The target is the tRNA/rRNA methyltransferase SpoU type domain-containing protein from the Microgenomates group.

Target sequence: MKLDAKQLRITKPSDEQLAKIIRKPLWIVLDNVLDTYNIGGIFRLAEATTASGVILCGGSETPPSSRIHKAAVGTEEWVPWRYFSSAKEALLELKSQHSELQIIAVEQDKAAVDLDKLNGLIDLGRPVAIVVGHETEGVSREVLDMADMIVEIPMWGVNKSLNVIVSTAIVAYQVLHGGKGSVNRFSLW

Starting minibinder: SEIYYYSLRILAEYLYSNGYMRGSNYAEAMRRIEAFRDSSDDDDDDDEEDDFLSVLDDIFDLADN

Predicted starting complex, target first:
């Protein structure tokens, strides 16, 4: 359902406004993310961070979609996106276009590194692909095998899951600047 | 659900602690997150997801990108 009479005020930017956006060399790659609600939230995140694109892979639904449109509040209409049959193909294509691309998989994994390894990669001129995966199965093994880094969001309490949009947002903001103040490894909890 | 609430709190705290969000904006983000939790009734799951994404947008707007 859309919002009530004050409904979502999605004003698609004019072509002139869109041409002025300086997009960061950041791509968010959805490796079989199936929930259109999460897909729409990722579009909102990509818009907020001025990412260069959302890459929808495998079983992920694509625009046009009324469910994506509602969840994305129309941002899918101007945030660049592409579809690939697999995340591996998408990442190989991105790497061919951006040879210094850093592939970062967001996953709970023994090989995961601290978030501070991502500090300011974009600001330092490193293109970044953030890969997030299937809501229950996670990021595919073939993508994990090709990732330059695997990161996990530290969870200290009994709650072991975090909404995928939020985990993606934390990683995205980490690669953008790593924070304008000191990095605080305790601050997440 | 509590997953949405805790996810929003973790994001706002992360943005504040890492310099993306000033103290007054953090206080506003937390106010909206608490209002989200207070308004989340168990008989209206569809509204919860929409409310979650609305608060998420608010947090992105309050962040200093």

Nothing here has been measured: every structure and every effect on binding is a computed prediction.

## Mutant 1: L15→D/E49→Q/F52→D

The L15→D/E49→Q/F52→D mutant is predicted to engage the target far less strongly than the starting design, which remains the current lead. Originally, binder L15 in helix 1 rests against target Y173, while E49 and F52 in helix 3 meet target Y37 and N163. The mutant cannot be placed reliably, so its contacts are unknown. Putting charges in place of two hydrophobic interface residues is a plausible cause, though the three swaps cannot be separated.

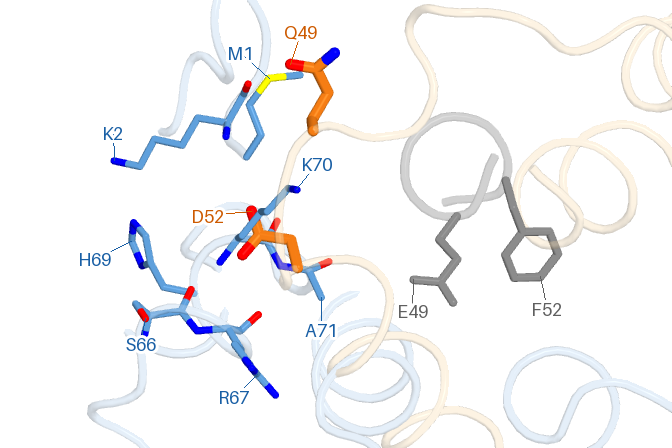
F52→D and E49→Q, laid onto the earlier pose near target M1, K2, S66, R67, H69, K70 and A71, with old side chains gray, new ones orange and target residues blue. In every panel, a dashed line is a polar contact in that particular model; the text follows the consensus of the predictions, so the two can differ.

## Mutant 2: E48→S

In the computed comparison, E48→S leaves binding about unchanged, and it is not kept. Neither side chain makes a lasting target contact from this helix 3 position. Nearby, binder F52 gains contact with target Y37, while binder D50 loses its salt bridge to target K70.

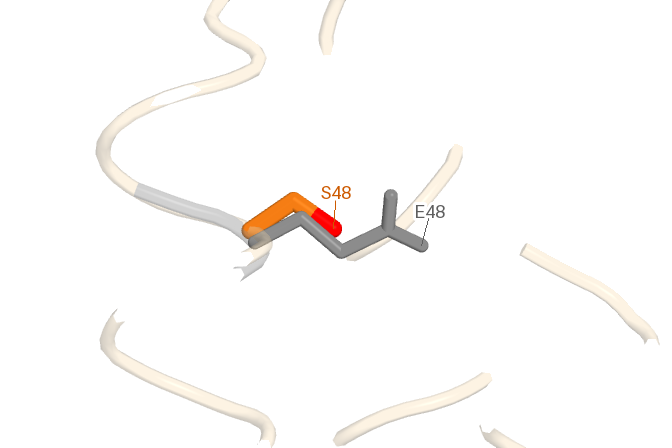
E48→S, with no target residue near enough to draw.

## Mutant 3: S54→N

Carrying S54→N, the binder is expected to attach about as firmly as before, so the current lead stands. Serine and asparagine both merely graze target R44 from helix 3, which suggests that neither small polar group contributes much.

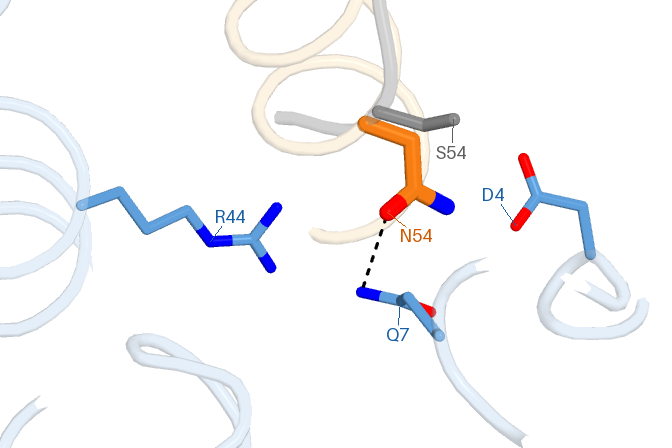
S54→N beside target D4, Q7 and R44.

## Mutant 4: L11→V

For L11→V, the computed verdict is a large loss of binding, and leucine stays. Binder L11 in helix 1 lies against target V166, whereas valine meets target I170 in a shifted pose. Binder Y14 and Y20 lose hydrogen bonds to the backbone of target Q174 and Y173, respectively, and binder L56 parts from target I165. The shorter, β-branched side chain may be unable to fill the site without displacing the binder.

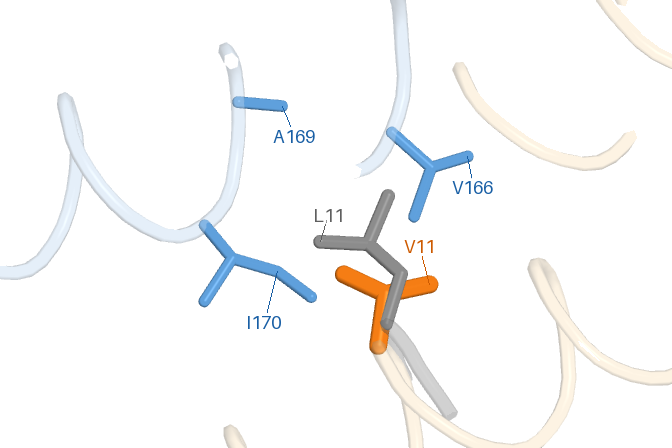
L11→V beside target V166, A169 and I170.

## Mutant 5: L11→F

The predicted affinity of the L11→F mutant is about that of the current lead, and the swap is set aside. Phenylalanine keeps target V166 and also reaches A169, I170 and Y173. The pose moves, however, costing binder Y20 its hydrogen bond to the target Y173 backbone and binder D57 its packing against target R44. Gains and losses may cancel.

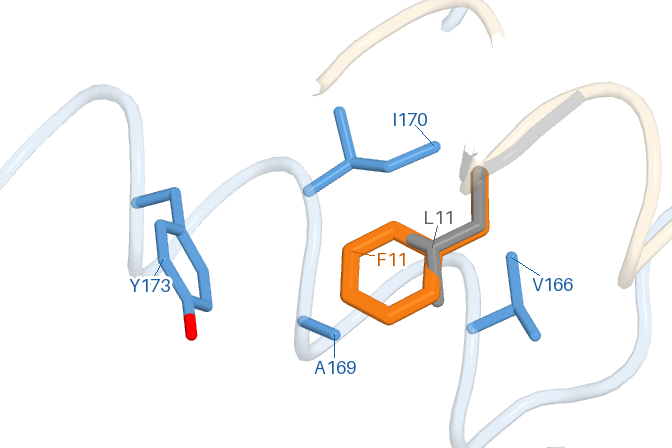
L11→F among target V166, A169, I170 and Y173.

## Mutant 6: I3→Q/R32→K/D50→E

The I3→Q/R32→K/D50→E mutant is modelled as engaging the target more strongly, and it becomes the current lead. Where binder I3 only brushes a target loop, Q3 forms a hydrogen bond to that loop's S161. Binder E50 preserves the salt bridge to target K70 and, being longer than aspartate, also lies against it. Position 32, in helix 2, has no stable contact either way, and binder Y20 loses its hydrogen bond to the target Y173 backbone. Q3 and E50 are plausible contributors, but neither is tested alone.

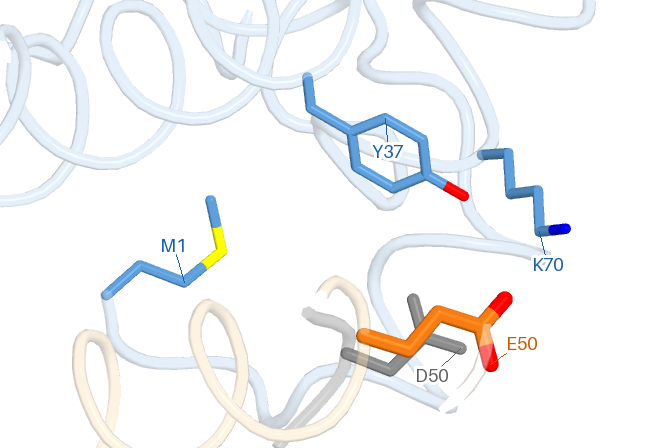
D50→E with target M1, Y37 and K70.

## Mutant 7: A63→W

By computation, A63→W weakens binding, and it is dropped. In the binder's C-terminal loop, alanine scarcely reaches target Y173, while tryptophan presses against it and forms a hydrogen bond. Binder F60 also gains contact with target R44. These additions do not explain the loss, although the accompanying shift in pose may be unfavorable.

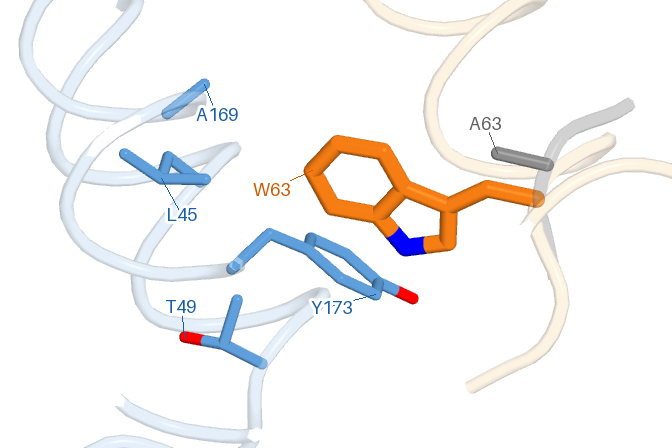
A63→W near target L45, T49, A169 and Y173.

## Mutant 8: L15→F/Y20→L

With L15→F/Y20→L, the binder is expected to attach more firmly, and both swaps enter the current lead. The partners stay the same: binder position 15 contacts target Y173, and loop position 20 contacts target Y173 and H177. Exchanging the places of an aromatic and an aliphatic side chain may improve the fit around the Y173 ring, but the contacts alone do not show why the pair helps.

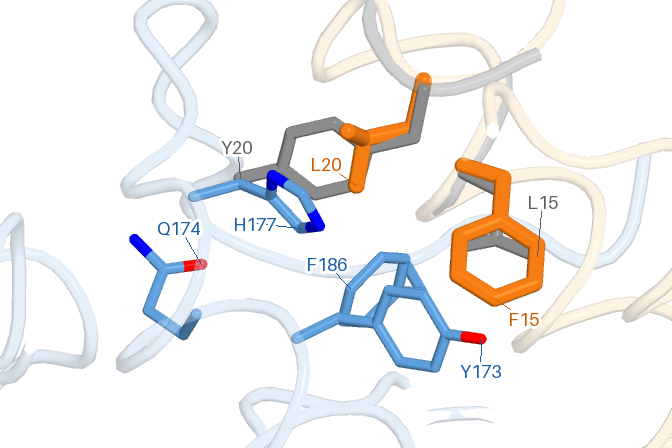
L15→F and Y20→L with target Y173, Q174, H177 and F186.

## Mutant 9: Q3→S/E13→A/F15→Y

The predicted verdict on Q3→S/E13→A/F15→Y is strongly destabilizing for binding, so none of these helix 1 swaps is retained. Binder Q3 hydrogen-bonds to both the side chain and backbone of target S161, which serine hardly reaches. Position 13 trades target F186 for L188, and Y15 stays against target Y173. Elsewhere, binder Y14 loses its bond to the target Q174 backbone, and binder F60 leaves target Y173. Lost hydrogen bonds or a poorly accommodated hydroxyl could each contribute.

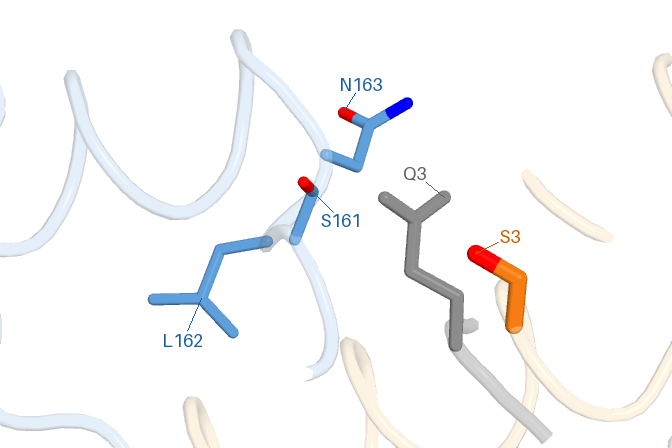
Q3→S beside target S161, L162 and N163.

## Mutant 10: S17→K

The modelled affinity of the S17→K mutant seems much the same as that of the current lead, which stands. Neither residue holds a target contact from this helix 1 position. A salt bridge appears between binder D61 and target R9, without evident benefit.

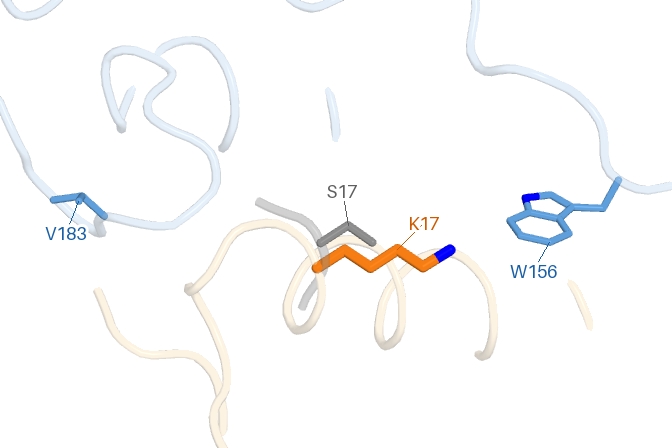
S17→K with target W156 and V183.

## Mutant 11: I10→A/Y14→F/S17→K

The I10→A/Y14→F/S17→K mutant is predicted to engage the target about as strongly as the current lead, and it is not adopted. Binder I10 nestles against target L162, F186 and L188, whereas alanine makes only glancing contacts. Without its hydroxyl, binder residue 14 loses the hydrogen bonds to target Q174, though the ring lies against I170, Y173 and Q174. Binder K17 finds no steady partner, and L11 leaves target V166. The contacts do not readily explain why so much loss is tolerated.

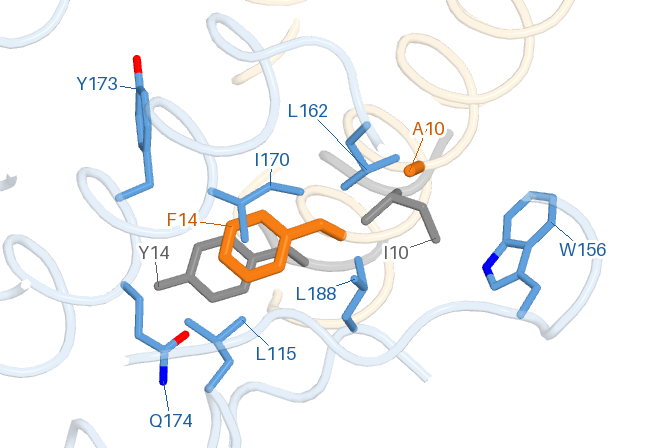
I10→A and Y14→F among target L115, W156, L162, I170, Y173, Q174 and L188.

## Mutant 12: Q3→K/I10→V/E49→Q

In the predictions, Q3→K/I10→V/E49→Q leaves binding essentially where it is, and the current lead is unchanged. Binder K3 gives up the hydrogen bonds to target S161 and leans on L162, while V10 keeps target L162 and F186 but loses L188. Binder Q49, still against target Y37, replaces a like-charge approach to target D35 with a hydrogen bond. Binder Y6 picks up target M155 and L162, and binder L53 loses its packing with target R44. These changes may offset one another.

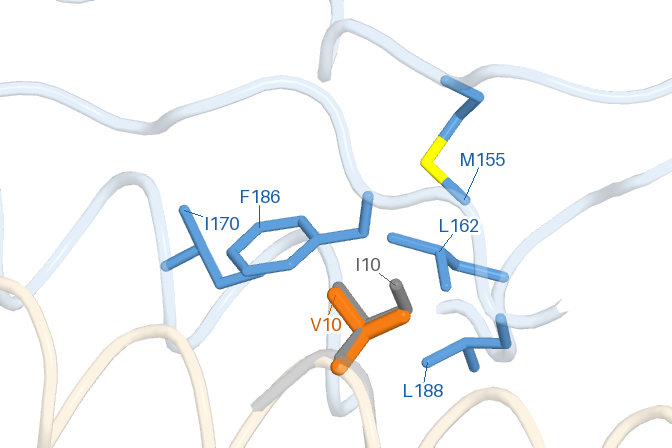
I10→V among target M155, L162, I170, F186 and L188.

## Mutant 13: D57→Y

Carrying D57→Y, the binder is expected to hold the target more firmly, and this mutant becomes the current lead. Binder D57 in helix 3 forms a salt bridge with target R44. Tyrosine instead spreads across target G41, R44 and V73 and hydrogen-bonds to the backbone of A71.

As the pose adjusts, binder D61 takes over the salt bridge and F60 also meets target R44. Binder L53 loses its contacts with that arginine, and E50 its packing against target K70. The gain probably comes from covering more surface while the arginine retains a charged partner.

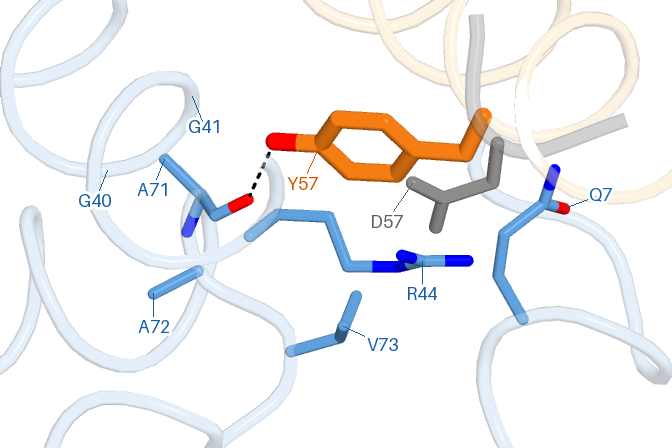
D57→Y with target Q7, G40, G41, R44, A71, A72 and V73.

## Mutant 14: S17→K/S39→I/S54→D

For S17→K/S39→I/S54→D, the computed verdict is roughly neutral for binding, and the swaps are left behind. Binder positions 17 and 39 lack persistent target contacts before and after. Binder S54 skims target L3, whereas D54 settles against target K2, apparently to little effect.

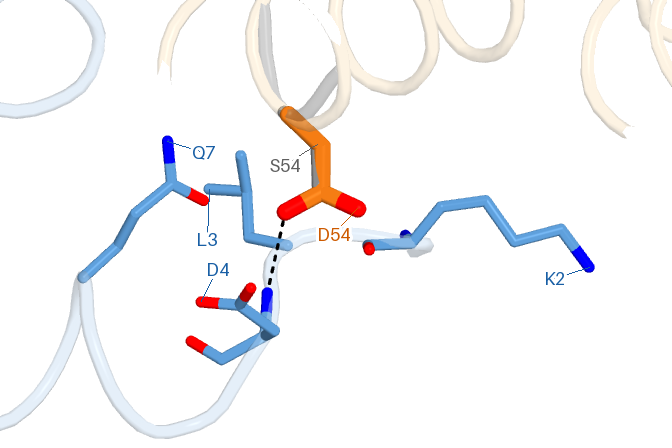
S54→D beside target K2, L3, D4 and Q7.

## Mutant 15: Y26→F/D45→Y

The predicted affinity of the Y26→F/D45→Y mutant appears level with that of the current lead, which is retained. Binder positions 26 in helix 2 and 45 in helix 3 make no sustained target contact in either form, consistent with the lack of effect.

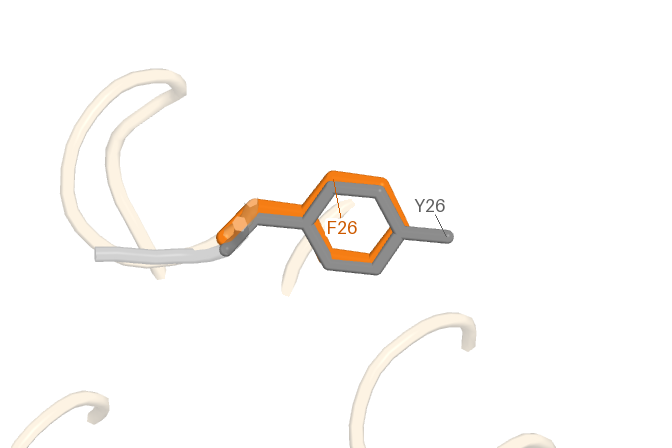
Y26→F, with no target residue close enough to show.

## What the target asks of a binder

The best design overall is mutant 13, which carries I3→Q/L15→F/Y20→L/R32→K/D50→E/D57→Y relative to the start. It is predicted to bind far better than the starting design, through a confidently modelled interface.

Final sequence: SEQYYYSLRILAEYFYSNGLMRGSNYAEAMRKIEAFRDSSDDDDDDDEEEDFLSVLYDIFDLADN

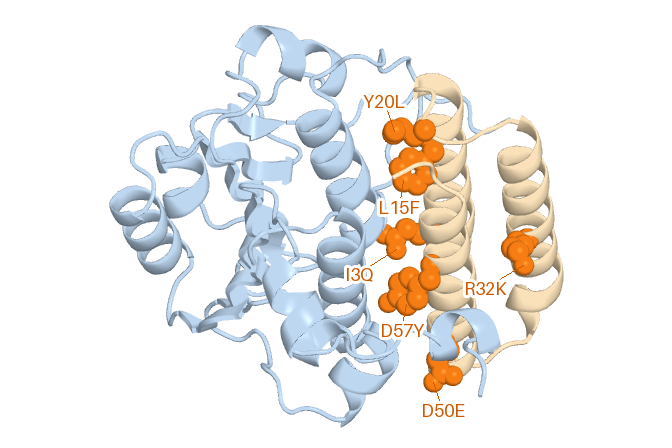
The final complex, with the target pale blue, the binder pale orange and side chains that differ from the start as orange spheres.

The predictions favor a hydrophobic face with polar contacts around it. On binder helix 1, L11 meets target V166 and seems to need at least leucine's reach, with phenylalanine tolerated. Binder F15 and L20 are favored as a pair around target Y173. Binder Q3, S7 and Y14 supply hydrogen bonds to target S161, N163 and Q174, respectively. Lysine at 3, smaller residues at 10 and phenylalanine at 14 are nevertheless tolerated in the combinations tried.

On helix 3, the clearest preference is tyrosine at 57, lying over target G41, R44 and V73. The acidic binder residues E50 and D61 pair with target K70 and R44, while binder F52, L53, L56 and F60 provide hydrophobic packing.

The predictions argue against valine at 11 and tryptophan at 63, and against the combinations L15→D/E49→Q/F52→D and Q3→S/E13→A/F15→Y, both of which make position 15 more polar. Swaps confined to positions without steady target contact bring no predicted gain.